# Editing an antibody Fv against a UPF0102 protein

The target was UPF0102 protein GCM10010995_04080, from Fastidiosibacteraceae.

Target sequence: MSRSIGGEAENKALVFLETQGFSLIAKNFLTPLGEIDLIGQIADVLIFVEVKARKSAQFGSALEMVTKSKQIKVRKTAQVFLQQHPHYQHAECRFDVIGMTGDDIQWVQAAF

Starting Fv (heavy chain H: and light chain L:, each numbered sequentially): VH: QITLKESGPTLVKPTQTLTLTCTVSGFSLTSYDVHWIRQPPGKALEWLGVITSRGNIDYNAAFMSRLTITKDNSKNQVVLTMNNMDPVDTATYYCARRDNDTDGYDYWGQGTLVTVSS VL: DIQMTQSPSSLSASVGDRVTITCKASQHIKELLAWYQQKPGKAPKLLIYDASNLYTGVPDRFSGSGYGTDFTFTISSLQPEDIATYFCQQGFGWPITFGQGTKLEIK

Computed backbone of the complex, before any changes:
């Protein structure tokens, strides 16, 4: 069983996503390859979410806060999730990024 | 010069609680995951659990009712607590760093042999 | 749990020999397998990651291959300093699991 020490940013992001129709499947999904902050669905689309705390509001995408190396690890970790959960094997998938600046949210859908 | 070092008791009686401290140097606990792995004499390595750079924890289900892993990032310490020790828990206990690029254990402590007997 | 089974459990070879050790996973683990060397009284040393990639500073006489469930570790020309136990480790799923090891001796 995975335990999270918790992130205030992750909890706020989850509350926001739930107002948008997100149904949580897993929080802090951890594998030997890496972790994914939130996994859930909107309208049968399986969404893997990376949450980033931002120091200040920025022009541009919160995606800039997620390195290419992290993007690769998130994709690989998602493949492990799908292999362990055959029910989702044929689901449409996407990778989102949420940037948190205090209570302000930037949601980049299909970010990578 | 990256180092990890396990410290704590080397002899425990059955039913007692073992507490081991892994002190790290040369890297930040906010950047790397640290794992606890043990090796009974003459046997295979057994993974006990991990505390991630973000502070998330996972335990081997075989031990999780008896394990607690914590860390203090400012003290560069990762602490393993294992309750209700039994003679079968006699092993060398290691802490090891997981490398972000290779996903292998690139640095290990020397290990500390913990003997559980009356 | 993913079981890792090594063959052989021990072997004896001469300096200069080619040595081959195999590791079989109880389920598909892609290429997510590492090989370690452990000398008596010492912590393990990482040799190979992702089945076939040589870790920094490791001599090129060491190599690995495989994908899925069947993996091979090879020493192309055995040296005296290679006396050790070698074992594999899967990195696909929790818990991390290790092979039981192959004790390598020089005859």
């Amino acid at each position: 069983m995975s335990r999270s020490i918790g992130g205030e940013a992750e909890n706020k992001a989850l509350v926001f996503l739930e107002t948008q129709g997100f149904s949580l499947i897993a929080k802090n999904f951890l594998t030997p390859l890496g972790e994914i902050d939130l996994i859930g669905q909107i309208a049968d689309v399986l969404i893997f979410v990376e949450v980033k705390a931002r120091k200040s509001a920025q022009f541009g995408s919160a995606l800039e806060m997620v390195t290419k190396s992290k993007q690769i690890k998130v994709r690989k970790t998602a493949q492990v999730f799908l292999q362990q959960h055959p029910h989702y094997q044929h689901a449409e998938c996407r990778f989102d990024v949420i940037g948190m600046t205090g209570d302000d949210i930037q949601w980049v859908q299909a970010a990578f | 010069q990256i180092t990890l070092k396990e410290s704590g008791p080397t002899l425990v009686k059955p039913t007692q609680t073992l507490t081991l401290t892994c002190t790290v140097s040369g890297f930040s606990l906010t950047s790397y995951d640290v794992h606890w792995i043990r090796q009974p004499p003459g046997k295979a390595l057994e993974w006990l659990g991990v505390i991630t750079s973000r502070g998330n924890i996972d335990y081997n289900a075989a031990f999780m009712s008896r394990l607690t892993i914590t860390k203090d990032n400012s003290k560069n310490q990762v602490v393993l607590t294992m309750n209700n020790m039994d003679p079968v828990d006699t092993a060398t206990y290691y802490c090891a760093r997981r490398d972000n690029d290779t996903d292998g254990y690139d640095y290990w402590g020397q290990g500390t042999l913990v003997t559980v007997s009356s | 749990d993913i079981q890792m089974t090594q063959s052989p459990s021990s072997l004896s070879a001469s300096v200069g020999d080619r040595v081959t050790i195999t590791c079989k996973a109880s389920q598909h683990i892609k290429e997510l397998l590492a090989w370690y060397q452990q000398k008596p009284g010492k912590a393990p040393k990482l040799l190979i990651y992702d089945a076939s990639n040589l870790y920094t500073g490791v001599p090129d006489r060491f190599s690995g291959s495989g994908y899925g469930t069947d993996f091979t570790f090879t020493i192309s020309s055995l040296q005296p300093e290679d006396i050790a136990t070698y074992f594999c480790q899967q990195g696909f799923g929790w818990p991390i699991t290790f092979g039981q090891g192959t004790k390598l001796e020089i005859k």

All structures and binding outcomes described here were predicted by a model rather than measured.

Design 1. The first edit was L:Trp94→Gly, in CDR-L3. The model could not place the starting Fv on the target with confidence, so the tryptophan had no contacts that could be trusted. The design scored below the start, which remained the current lead. Its own placement was also uncertain, leaving no structural explanation for the cost of removing the side chain.

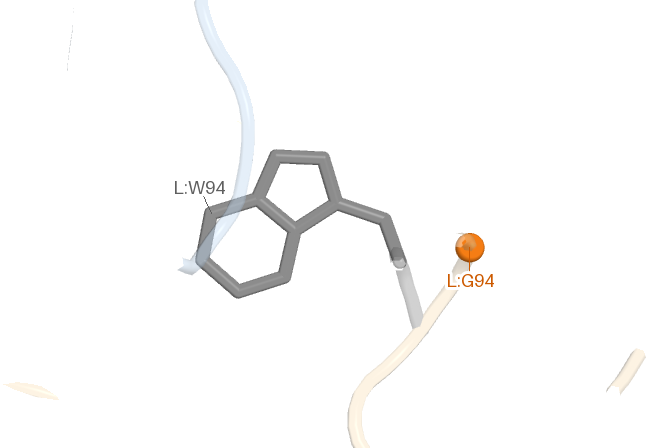
L:Trp94→Gly, with the old binder laid onto the new pose, the old side chain in gray and the new residue in orange; target residues, blue in other close-ups, are too distant to be drawn. Dashes in these pictures mark polar contacts in a single prediction; the discussion ignores those that don't recur across predictions.

Design 2. L:Trp94→Ser exchanged the same tryptophan, its partners unknown, for a small polar residue. Predicted affinity fell relative to the start. No dependable binding mode emerged to show why.

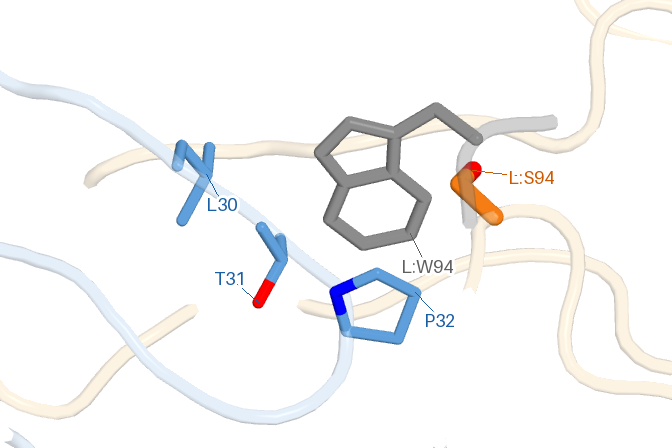
L:Trp94→Ser, with target Leu30, Thr31 and Pro32.

Design 3. L:Trp94→Glu put a negatively charged side chain in place of the indole ring. By the model, this design was less likely to bind than the start, and its position on the target was again unresolved. With glycine, serine and glutamate all falling short, a large or aromatic side chain seemed to be preferred here.

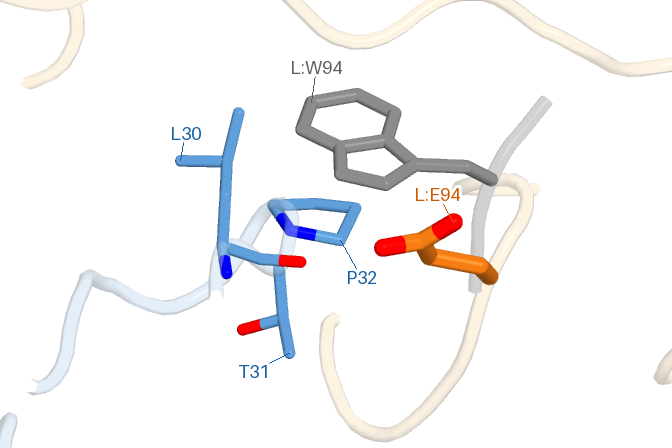
L:Trp94→Glu, with target Leu30, Thr31 and Pro32.

Design 4. H:Arg98→Asn shortened a CDR-H3 side chain and removed its positive charge. What the arginine touched in the starting Fv could not be established. The design scored below the current lead. Without a reliable complex, the effects of length and charge could not be separated.

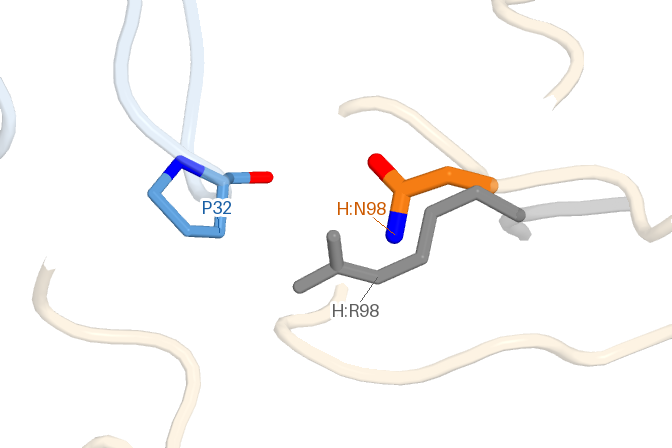
H:Arg98→Asn, with target Pro32.

Design 5. H:Ile57→Thr, in CDR-H2, replaced a hydrophobic residue of undetermined contacts with a smaller, more polar one that is also β-branched. Predicted affinity stayed about level, and the edit was not kept. The model still offered no firm placement from which to interpret this tolerance.

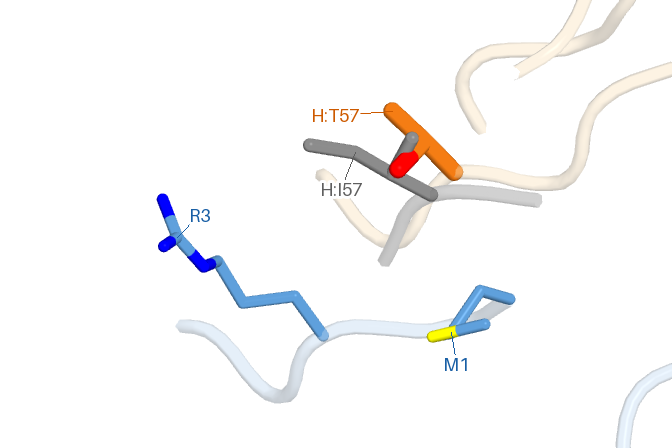
H:Ile57→Thr, with target Met1 and Arg3.

Design 6. L:Lys30→Leu swapped a flexible, positively charged CDR-L1 residue for a hydrophobic one. Like the rest of the starting Fv, the lysine had no assignable partners. Predicted affinity rose sharply, and this design became the current lead. The model now placed the Fv confidently, with the leucine resting against Gln79 on a target helix. That helix also carries Lys73 and Lys76, so the edit may have both added packing and removed a positive charge from an already positive neighborhood.

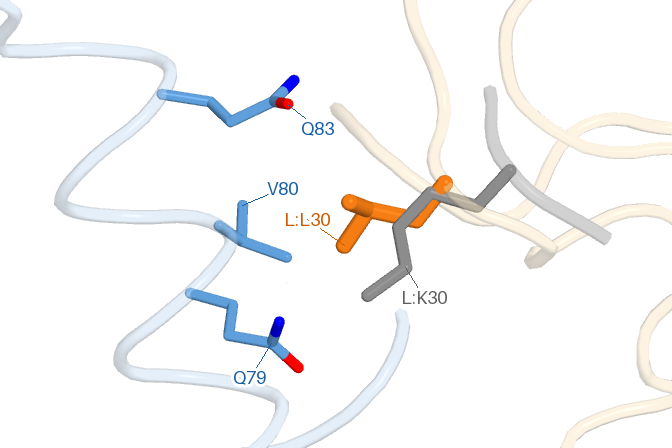
L:Lys30→Leu, with target Gln79, Val80 and Gln83.

Design 7. L:Phe92→Val altered a CDR-L3 residue whose ring lay across target Val80, Gln83 and Gln84, on the same helix. The design scored below the current lead. Valine reached only Val80, and a hydrogen bond from the backbone of L:His28 to target Gln83 disappeared as well. The smaller side chain probably covered too little of the helix surface.

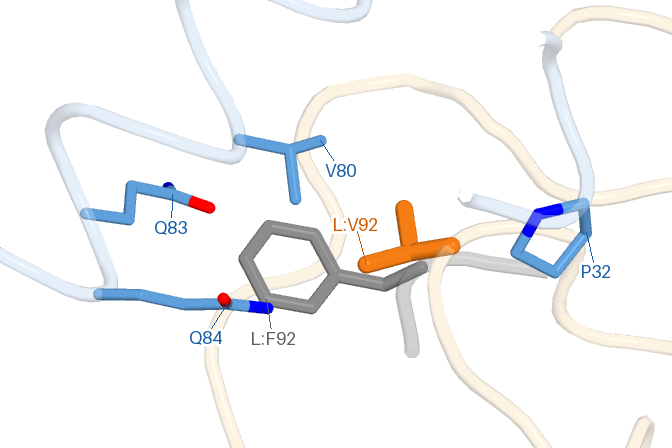
L:Phe92→Val, with target Pro32, Val80, Gln83 and Gln84.

Design 8. L:Trp94→Val returned to the tryptophan, whose contacts could now be read. In the current lead it nestled against target Leu30, Thr31 and Pro32 and formed a hydrogen bond with the backbone of that leucine. The design was far less likely to bind, by the model, which could no longer settle on a placement. Valine is hydrophobic but has neither the broad face of an indole nor its NH donor. Glycine, serine and glutamate also lack that combination, which suggests that this stretch of target favors a large ring able to donate a hydrogen bond.

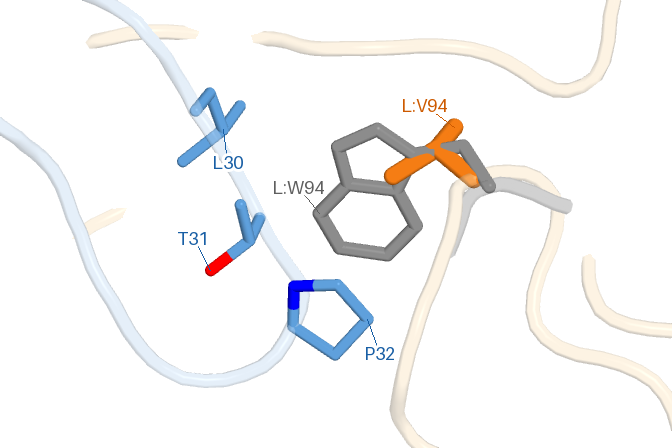
L:Trp94→Val, with target Leu30, Thr31 and Pro32.

Design 9. L:Phe92→Ile replaced the ring spanning target Val80, Gln83 and Gln84 with a side chain one carbon larger than valine. Predicted affinity fell, and phenylalanine was retained. Isoleucine, like valine, kept only the contact with Val80. Hydrophobicity alone was apparently insufficient, and reaching the two glutamines on the next helical turn likely required the ring's length and flat shape.

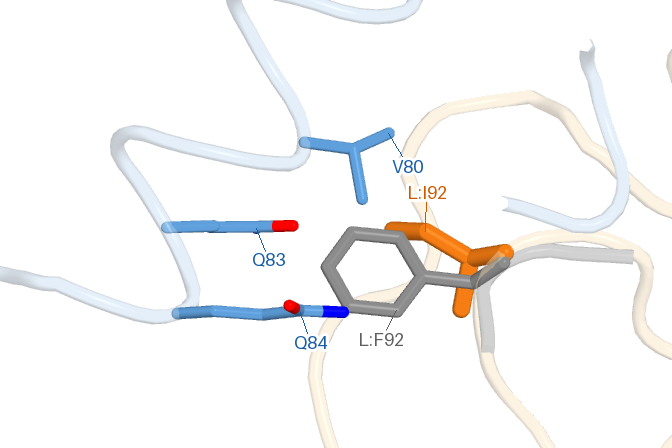
L:Phe92→Ile, with target Val80, Gln83 and Gln84.

Design 10. H:Asn56→Arg changed a CDR-H2 residue that hydrogen-bonded to target Ser4 and Glu35. The design scored above the current lead and took its place, carrying L:Leu30 with it. Arginine gave up the bond to Ser4, but it formed a salt bridge with Glu35, hydrogen-bonded to the backbone of target Asn28 and lay against target Leu30. The gain plausibly came from using the whole side chain, with a charged tip for the acid and the backbone, and a long stem that offers packing surface.

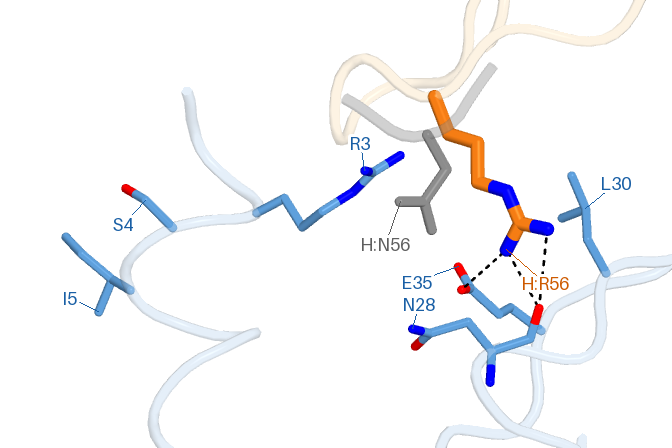
H:Asn56→Arg, with target residues including Ser4, Asn28, Leu30 and Glu35.

Design 11. H:Arg98→Ser trimmed a CDR-H3 arginine that only grazed target Pro32. By the model, the design was less likely to bind than the current lead. Serine made no consistent contact with the target, although H:Asn100 gained a hydrogen bond to target Lys73. These contacts did not explain the decline. Since asparagine had also fared worse here, arginine's length or charge may have helped to organize the loop.

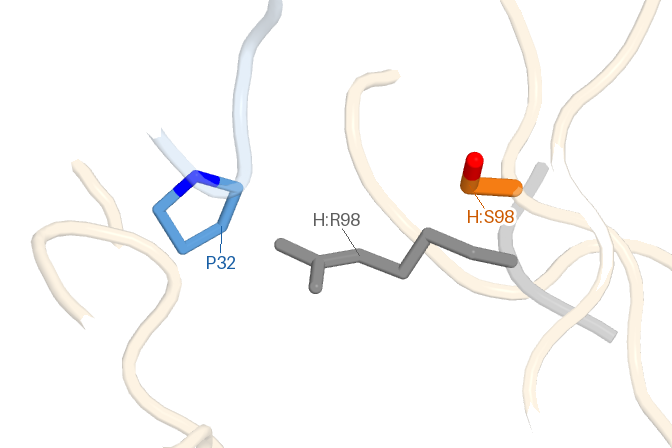
H:Arg98→Ser, with target Pro32.

Design 12. H:Arg56→Tyr put a neutral aromatic residue where arginine engaged target Asn28, Leu30 and Glu35. Predicted affinity fell, so the arginine stayed. Tyrosine leaned on Glu35 but could not form a salt bridge, and the other contacts were lost. Taken with the asparagine result, this suggested that the site rewards a positive charge with long reach more than bulk or a neutral hydrogen-bonding group.

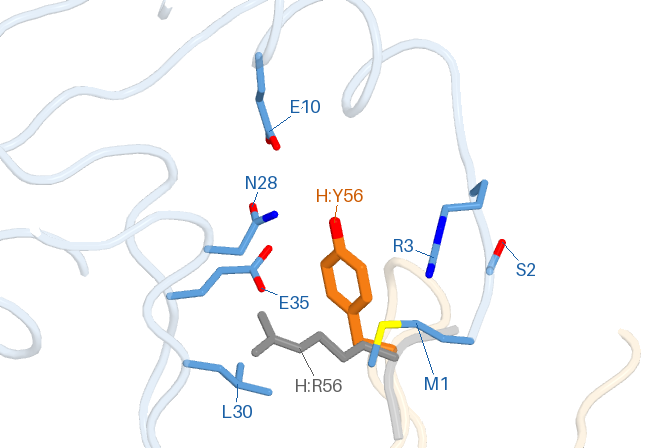
H:Arg56→Tyr, with target residues including Glu10, Asn28, Leu30 and Glu35.

Design 13. L:Glu31→Gln, in CDR-L1, neutralized a glutamate that formed a salt bridge with target Lys76. The design scored about the same as the current lead and was not carried forward. Glutamine merely brushed Lys76, but H:Asp103 now paired with that lysine, and L:Leu30 gained contact with target Val80. The original salt bridge was probably dispensable because another acid could take over.

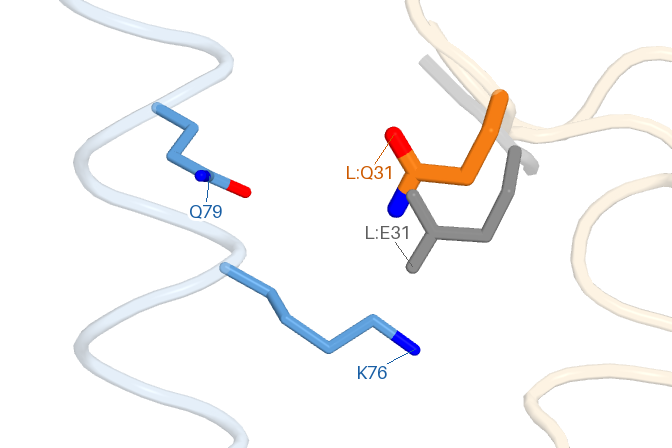
L:Glu31→Gln, with target Lys76 and Gln79.

Design 14. L:Ile96→Phe enlarged a CDR-L3 side chain that sat against target Pro32. The model judged this design less likely to bind than the current lead. Phenylalanine still met the proline, but L:Trp94 lost its hydrogen bond to the backbone of target Leu30. Aromatic rings often pair well with proline, yet here the extra bulk may have disturbed the fit of the nearby tryptophan.

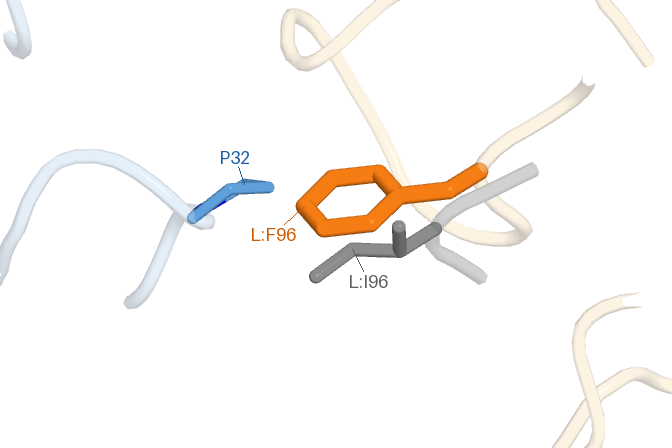
L:Ile96→Phe, with target Pro32.

Design 15. L:Gly91→Val added a branched side chain in CDR-L3, where glycine made only glancing contact with target Pro32 and Leu33. Predicted affinity rose, and the design became the current lead. Valine touched those residues just as lightly, and the changes appeared elsewhere. H:Arg98 gained a hydrogen bond to the backbone of target Leu33, while also coming close to the like charge of target Lys73. H:Asp103 formed a salt bridge with target Lys76, and L:Glu31 lost its own. The benefit therefore seemed indirect, perhaps because valine stiffened CDR-L3 or shifted the neighboring CDR-H3.

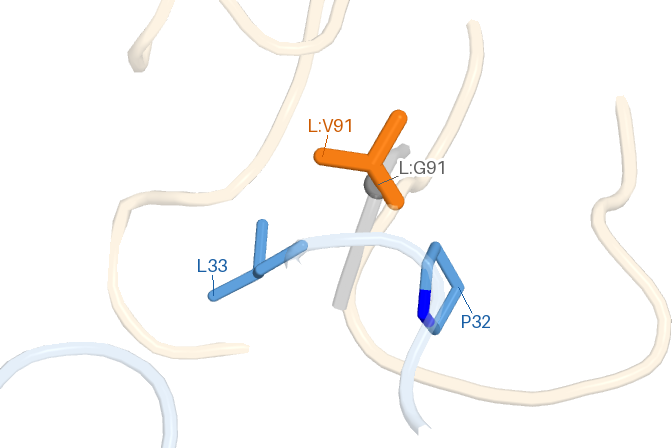
L:Gly91→Val, with target Pro32 and Leu33.

The best design overall was design 15, which combined L:Lys30→Leu, H:Asn56→Arg and L:Gly91→Val. It scored far above the start, and its interface was predicted with confidence.

Final Fv: VH: QITLKESGPTLVKPTQTLTLTCTVSGFSLTSYDVHWIRQPPGKALEWLGVITSRGRIDYNAAFMSRLTITKDNSKNQVVLTMNNMDPVDTATYYCARRDNDTDGYDYWGQGTLVTVSS VL: DIQMTQSPSSLSASVGDRVTITCKASQHILELLAWYQQKPGKAPKLLIYDASNLYTGVPDRFSGSGYGTDFTFTISSLQPEDIATYFCQQVFGWPITFGQGTKLEIK

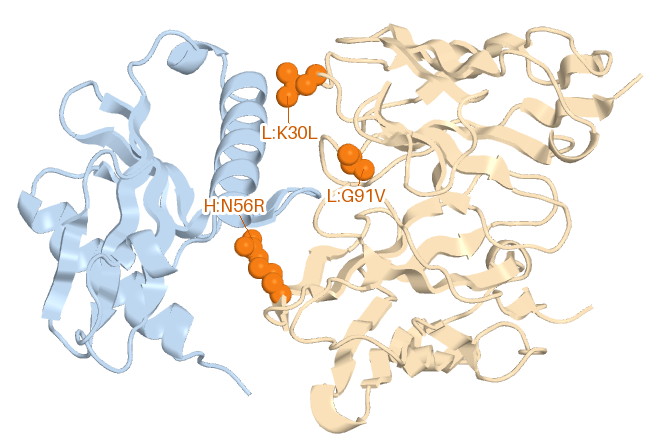
The whole final complex, with the target in pale blue, the binder in pale orange and the side chains that differ from the start as orange spheres.

The predictions favored a binder that surrounds the target's Leu30–Leu33 stretch, where a strand runs into a loop. Tryptophan at L:94 was central, supplying broad packing and a hydrogen bond to the target backbone. L:Ile96 met target Pro32, L:Leu32 met target Leu33, and H:Thr52 met target Leu30. Arginine was preferred at H:98, where it ultimately hydrogen-bonded to the backbone of target Pro32 and Leu33, and valine was preferred over glycine at L:91, apparently as a support. Along the target helix, the model favored leucine at L:30 against Gln79 and Val80, and an aromatic ring at L:92 across Val80, Gln83 and Gln84, with L:His28 also against Gln83.

Complementary charges flanked this packing. On the target's acidic side, H:Arg56 paired with Glu35, and H:Arg54 with Glu10, Glu35 and Asp37. On its basic side, H:Asp103 paired with Lys73 and Lys76, L:Asp50 paired with Lys76, and the backbone of H:Asn100 hydrogen-bonded to Lys73. Of these binder positions only H:56 was varied, so the others' roles rest on modelled contacts alone.

The predictions argued against small or acidic replacements for L:Trp94, branched aliphatic residues at L:92, lysine at L:30, a bulky ring at L:96, and giving up the arginine at H:56 or H:98.